Biochemist: The target is a farnesoic acid O-methyl transferase domain-containing protein from Valvatida, possibly a single domain of it: MPFRLDFAVKIERDAAISLSENTTHGSIFAEMNIGGSVNGRAVMRPCYYVECPGVDATHDEAGLVDANEYRPFWIDYKGGVVRVGKGGQEVAFLEWDAGAHHQGVVTQVRIGIASWASANGDWVFYKFCE

The starting minibinder is: NNYNKLRIKIENISDEIDEDAKLLLILEFSDDKNFEPLSISSTVVILPELGVRLTVLSEDPKIEIVEEDKEKNFVKLRIVKEDGSVWVVEVVLQ

In silico complex, binder last:
Amino acid sequence: MPFRLDFAVKIERDAAISLSENTTHGSIFAEMNIGGSVNGRAVMRPCYYVECPGVDATHDEAGLVDANEYRPFWIDYKGGVVRVGKGGQEVAFLEWDAGAHHQGVVTQVRIGIASWASANGDWVFYKFCE
Amino acid sequence: NNYNKLRIKIENISDEIDEDAKLLLILEFSDDKNFEPLSISSTVVILPELGVRLTVLSEDPKIEIVEEDKEKNFVKLRIVKEDGSVWVVEVVLQ
Repeated sequence: MPFRLDFAVKIERDAAISLSENTTHGSIFAEMNIGGSVNGRAVMRPCYYVECPGVDATHDEAGLVDANEYRPFWIDYKGGVVRVGKGGQEVAFLEWDAGAHHQGVVTQVRIGIASWASANGDWVFYKFCE
Repeated sequence: NNYNKLRIKIENISDEIDEDAKLLLILEFSDDKNFEPLSISSTVVILPELGVRLTVLSEDPKIEIVEEDKEKNFVKLRIVKEDGSVWVVEVVLQ
């Protein structure tokens, strides 16, 4: 099922976004952390961080997020591939084939957001009018 | 035409800081649903059992708690903005 999310976030570090089939963390099939390693990289994991602390895709770039400025991003999921890009840019900076890890066809996508307990976040989500 | 937007500020108000703890908010991009509210607030809702203060950053929102399950650390919110847009947000502490 194709999926697209456009958003912006104002946060010091660790903007975490997850894609899941259900409302439980056990159904997360992709988790992105934008601004991890003290705002030094973006990573993607095949499940909830606590259950699988390794990373499957990494993009090294400092300053992806900012404590005082909204930074725009997009996430899409098409044909089993998750992509993350900066708002206004068509080329993704993070891309990962989630189908290889969860061994199934995802029929429903739900979006989770989080931050580490020590970092508060201001988020903007966009819903297109029909 | 303009896009509908939802601006949210999320603050951890817990007395304990656990660097591995995450607050999971599930966003549902759905139309208005028939819920009977359990409580209503304006711009800020305090969810003490989840350790969260959630602020809707818009001019005149209404935040309704429409479902609550303390055993699951779960609250469902219905956010109505002045422009008439409706957002349903499920807040779960994982």

Structural biologist: All structures and binding effects here come from prediction, not laboratory measurement.

Biochemist: The first round edits the binder with D to E at position 15, E to G at 49 and V to T at 80. None of these residues steadily touches the target. How does the favourability of binding change?

Structural biologist: It is predicted to rise sharply, making this the best design so far. The new residues make no steady contact either, so any effect is presumably indirect. Elsewhere, binder R7 gains a salt bridge to target D122, and binder I8 and I10 settle against target I113 and S115, respectively.

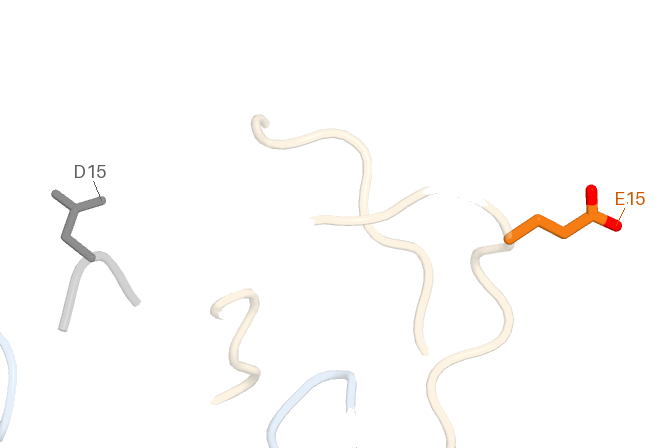
D to E at position 15, with no target residue nearby; close-ups show old side chains gray, new ones orange and target residues blue. Here and below, any dashes link polar atoms that lie close in one sampled model; the text counts only contacts that most of the models share.

Biochemist: Next come E to W at position 19, A to W at 21 and I to Y at 26. E19 grazes target W116 and A117, A21 pairs backbones with A117, and I26 rests on target R110. Could these edits weaken the interaction?

Structural biologist: Yes, the prediction is weaker, so they are dropped. Y26 lies against target T23 and G112, but both tryptophans only brush the target, and position 21 loses its backbone bond. The added bulk may fit poorly.

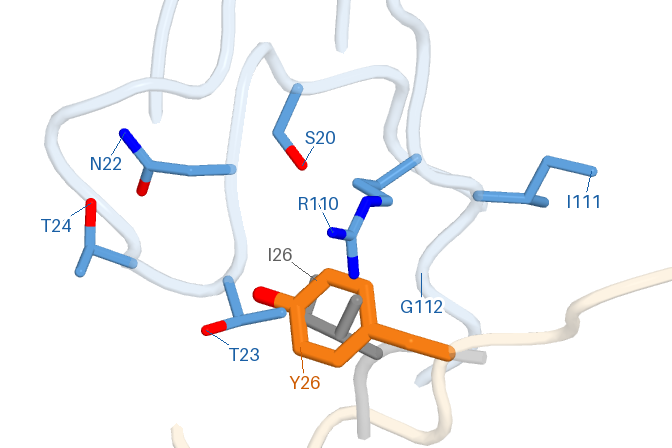
I to Y at position 26, with target T23, R110 and G112.

Biochemist: Take K to R at position 5 and I to L at 26. K5 lies against target V124 and Y126, and I26 against R110. What is the consequence for binding?

Structural biologist: Greatly reduced predicted binding, with no reliable pose. Both edits look conservative, and the contacts offer no explanation.

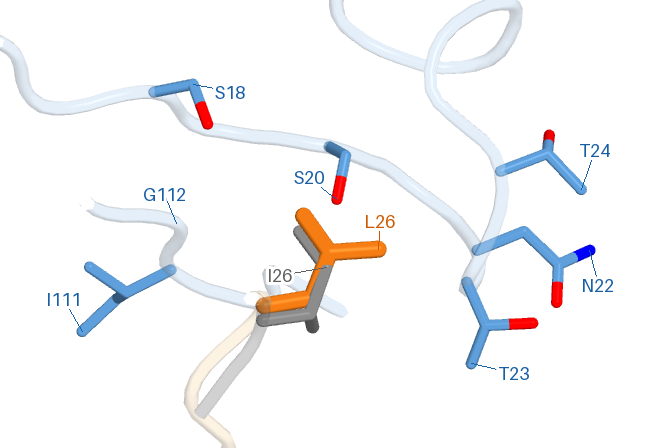
I to L at position 26, with target T23, I111 and G112.

Biochemist: Now N to D at position 2 and N to S at 4. N2 has no steady partner, while N4 pairs backbones with target K127. Better or worse than the best design so far?

Structural biologist: Much worse, as modelled. S4 keeps that pairing and D2 adds another with target C129, but the first round's gains at binder R7, I8 and I10 vanish. An extra terminal bond apparently cannot compensate.

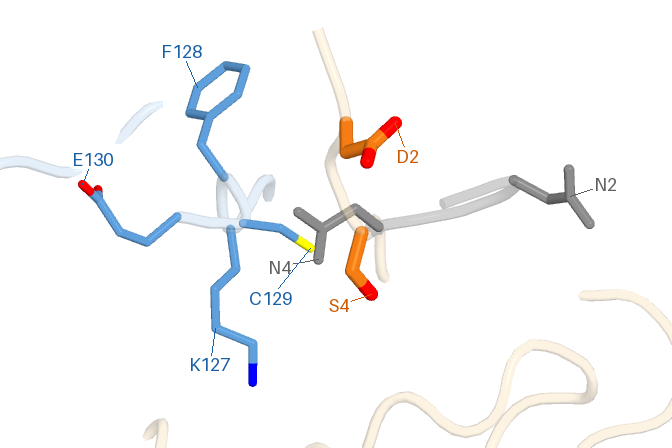
N to D at position 2 and N to S at 4, with target K127 and C129.

Biochemist: Consider I to T at position 8 and A to E at 21. I8 touches target I113 and F125 and pairs backbones with W123; A21 pairs with target A117. What happens to the bound state?

Structural biologist: It is predicted to be strongly destabilised, and the pose changes. T8 has no steady contact, and E21 sits against target A114, near the like-charged E31. Lost hydrophobic packing and repulsion could both contribute.

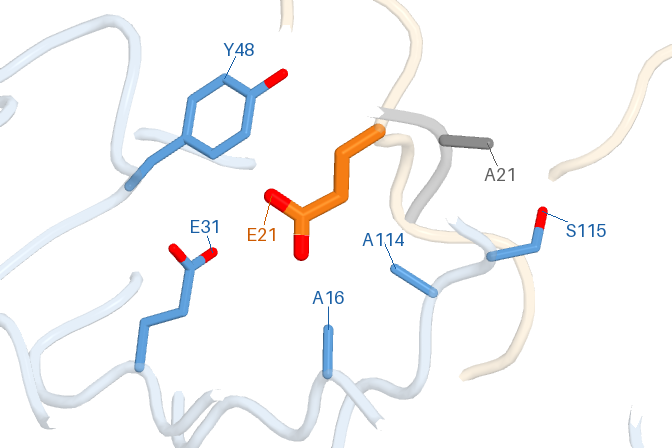
A to E at position 21, with target E31 and A114.

Biochemist: Then L to Y at position 23, F to W at 29 and L to T at 57. L23 pairs backbones with target S115, F29 touches target I111 and K127, and L57 touches target T24 and H25. Would these improve the binder?

Structural biologist: Probably not; it looks far worse in the prediction, with no trustworthy placement. Several hydrophobic residues change together, so none can be singled out.

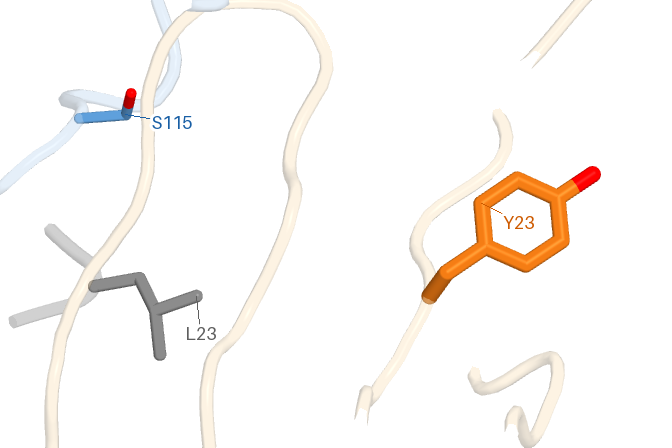
L to Y at position 23, with target S115.

Biochemist: What about I to W at position 8, D to M at 20 and I to M at 26? I8 meets target I113, F125 and W123, D20 skims target W116, and I26 meets R110. Does binding become more favourable?

Structural biologist: Its computed favourability falls steeply. In a different pose, W8 lies on target Y49 and V50, M20 on target Y49 and W116, and M26 on target T23, R110 and I111. Tryptophan may be too large for the original site.

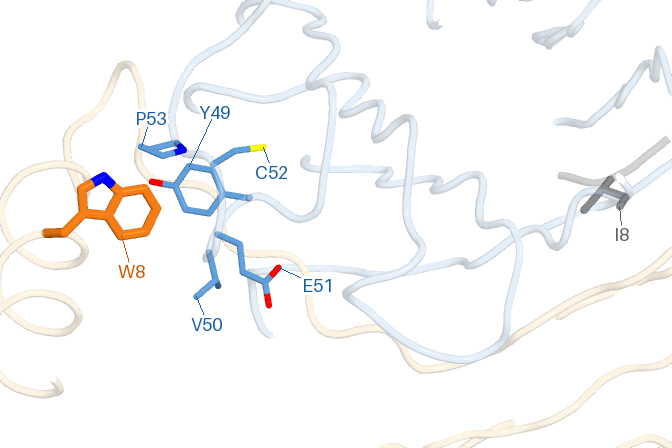
I to W at position 8, with target Y49 and V50.

Biochemist: This round has K to L at position 5, L to V at 23 and L to E at 27. K5 touches target V124 and Y126, L23 pairs with target S115, and L27 pairs with target I111 while touching F125. Might they weaken binding?

Structural biologist: Yes, weaker binding is expected. L5 keeps the same partners, V23 touches target A114, and E27 forms a salt bridge with target R110. The target's I113 and I111 now pair with binder L24 and I26 instead. The strand seems to slip by one residue, perhaps keeping glutamate off the hydrophobic surface.

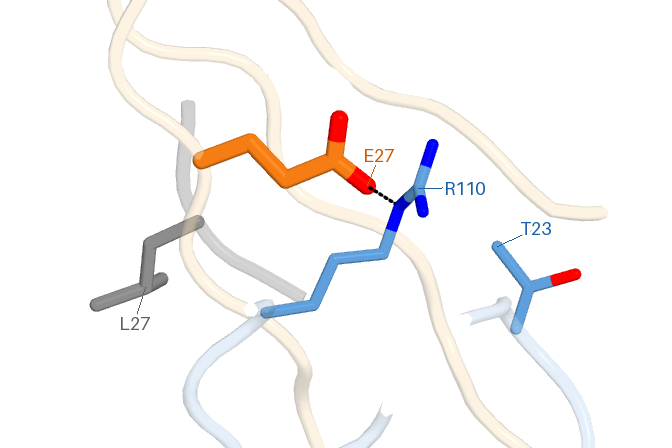
L to E at position 27, with target T23 and R110.

Biochemist: Next, K to V at position 22 and E to P at 28. K22 forms a salt bridge with target E31 and touches A114 and W116; E28 forms one with target R110. How would you summarise the effect?

Structural biologist: Sharply reduced binding is predicted, without a dependable pose. Neither replacement can form a salt bridge, and proline may also distort the strand.

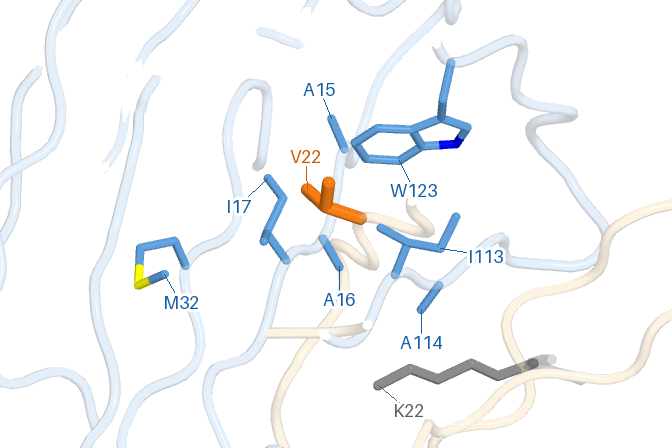
K to V at position 22, with target I113, A114 and W123.

Biochemist: Now E to Q at position 19, L to G at 23 and L to R at 27. E19 brushes target W116 and A117, L23 pairs with target S115, and L27 meets target I111 and F125. Is that better or worse?

Structural biologist: Far worse by prediction, and the binder cannot be placed with confidence. Glycine may loosen the strand, while arginine brings charge to a hydrophobic patch.

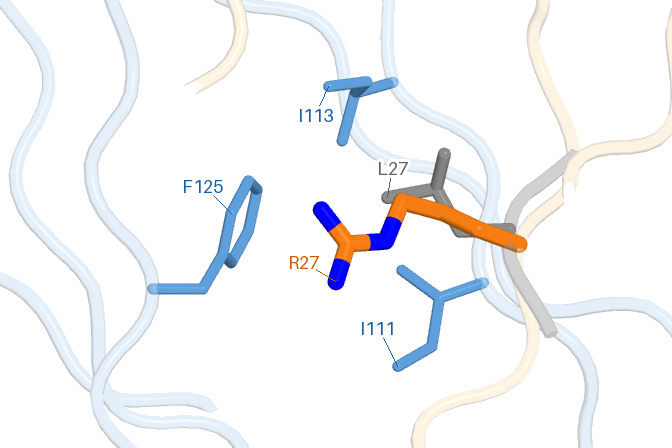
L to R at position 27, with target I111, I113 and F125.

Biochemist: Take N to M at position 2, I to L at 8 and D to N at 31. N2 and D31 lack steady contacts, while I8 meets target I113, F125 and W123. How is the bound state affected?

Structural biologist: Its predicted stability is about the same, so the edits are not kept. M2 touches target C129 and N31 grazes target K127. L8 loses target F125 but retains I113 and the W123 pairing, suggesting that a similarly sized hydrophobic residue is tolerated.

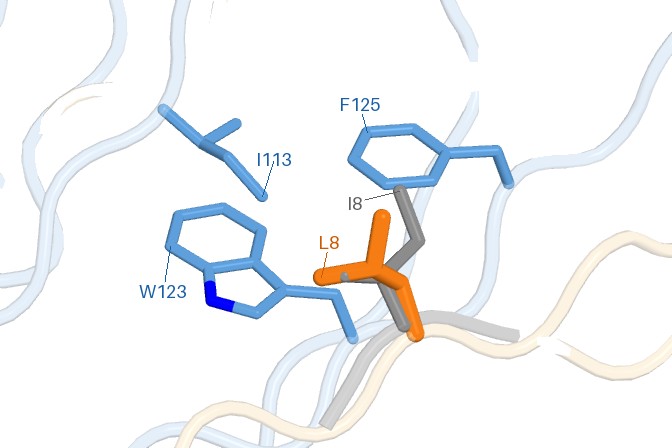
I to L at position 8, with target I113, W123 and F125.

Biochemist: Then I to L at position 10 and N to H at 12. I10 touches target I113 and S115 and pairs with G121; N12 touches target A117 and bonds through its backbone to N120. Would that make a better binder?

Structural biologist: Probably not; the modelled result is much worse. Those contacts survive, and H12 adds hydrogen bonds to the backbone of target S115 and W116. Binder L24 and L57 lose target Y48 and T24, respectively, but that hardly explains so large a drop.

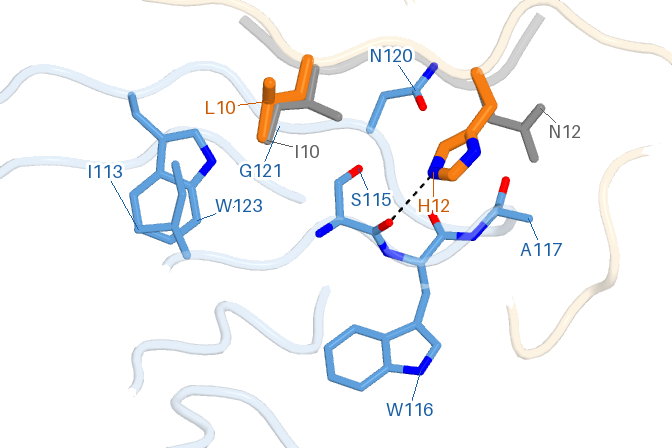
I to L at position 10 and N to H at 12, with target I113, S115 and A117.

Biochemist: Consider K to R at position 9, L to Q at 23 and W to R at 87. K9 touches target D122, L23 pairs with target S115, and W87 rests on target S115 and W116. Which way does favourability move?

Structural biologist: Steeply down, in the prediction. R9 gains a salt bridge with target D122, but binder R7 loses its own. Q23 no longer pairs, and R87 lies by target C129. Replacing hydrophobic residues with polar ones may rearrange the interface.

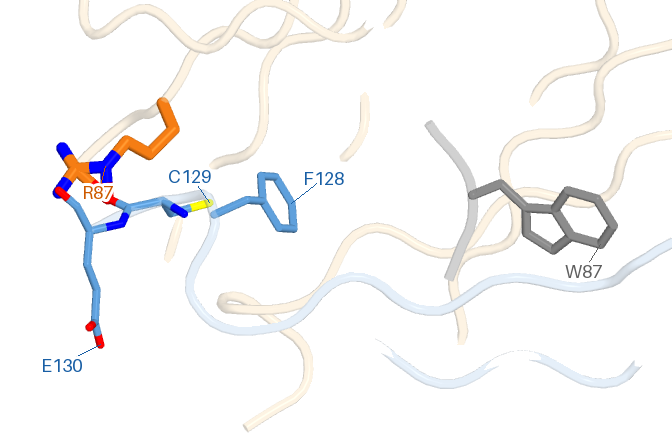
W to R at position 87, with target F128, C129 and E130.

Biochemist: Next are A to G at position 21, L to M at 27 and L to F at 93. A21 pairs with target A117, L27 meets target I111 and F125, and L93 has no steady contact. Could the interaction suffer?

Structural biologist: Yes, it is predicted to weaken greatly, and no convincing pose emerges. Methionine is still hydrophobic, so shape at 27 may matter, though the other edits could be responsible.

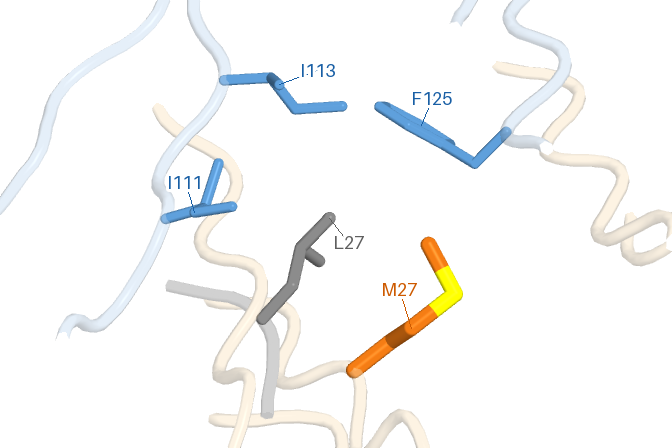
L to M at position 27, with target I111, I113 and F125.

Biochemist: Now D to T at position 18 and L to A at 23. D18 just reaches target A117, and L23 pairs backbones with target S115. What follows for binding?

Structural biologist: A large predicted loss, with the placement uncertain. Every variant replacing L23 has fared worse, always alongside other edits. Its side chain may help hold the binder's strand in position.

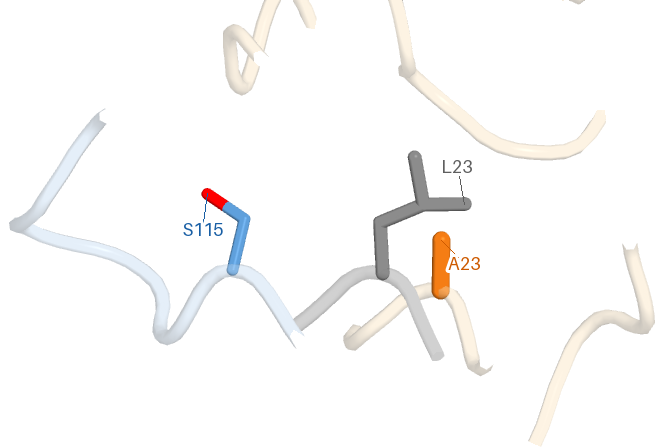
L to A at position 23, with target S115.

Biochemist: Take I to P at position 46, in a strand, and E to P at 59, in a loop. Neither residue steadily contacts the target. Better or worse than the best design so far?

Structural biologist: Better, as predicted, and both edits are kept. Neither proline makes steady contact. Binder I17 gains target S118, while binder L24 and W87 lose target Y48 and W116, respectively. The prolines may stiffen the binder, though the contacts do not explain the gain.

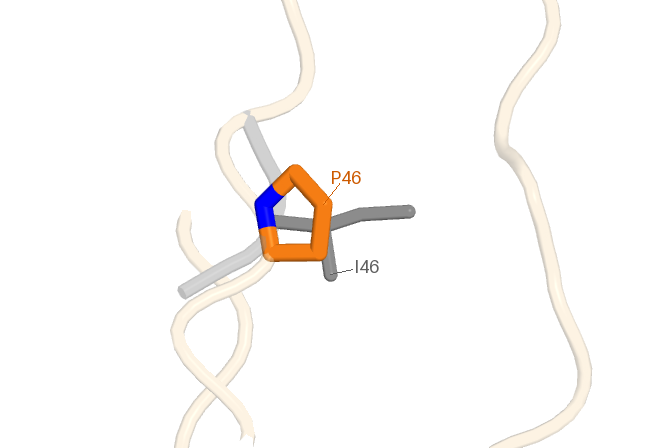
I to P at position 46, with no target residue nearby.

Biochemist: Which design is best overall?

Structural biologist: This one, combining the edits of the first and last rounds. It has a confidently modelled interface and far better predicted binding than the start: NNYNKLRIKIENISEEIDEDAKLLLILEFSDDKNFEPLSISSTVVPLPGLGVRLTVLSPDPKIEIVEEDKEKNFVKLRITKEDGSVWVVEVVLQ

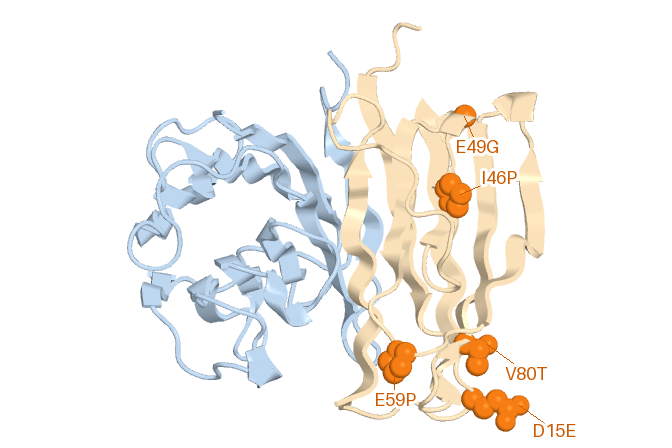
The final complex, with the target pale blue, the binder pale orange and side chains that differ from the start as orange spheres.

Biochemist: So what does this target want from a binder?

Structural biologist: The predictions favour two strands pairing backbones with the target: binder positions 4, 6, 8 and 10 with target K127, F125, W123 and G121, and binder positions 21, 23, 25 and 27 with target A117, S115, I113 and I111.

They favour hydrophobic side chains over target I111, I113 and F125: isoleucine or leucine at binder position 8, isoleucine at 10, leucine at 27 and phenylalanine at 29. Binder R7, K22 and E28 supply opposite charges for target D122, E31 and R110, respectively. Binder A21, L23 and I26 look worth preserving too.

They argue against polar or oversized residues at 8, charge at 27, and glycine or proline in the pairing strands, although no edit was tested alone. New contacts do not guarantee better predicted binding, and both improvements come from edits at positions with no steady target contact.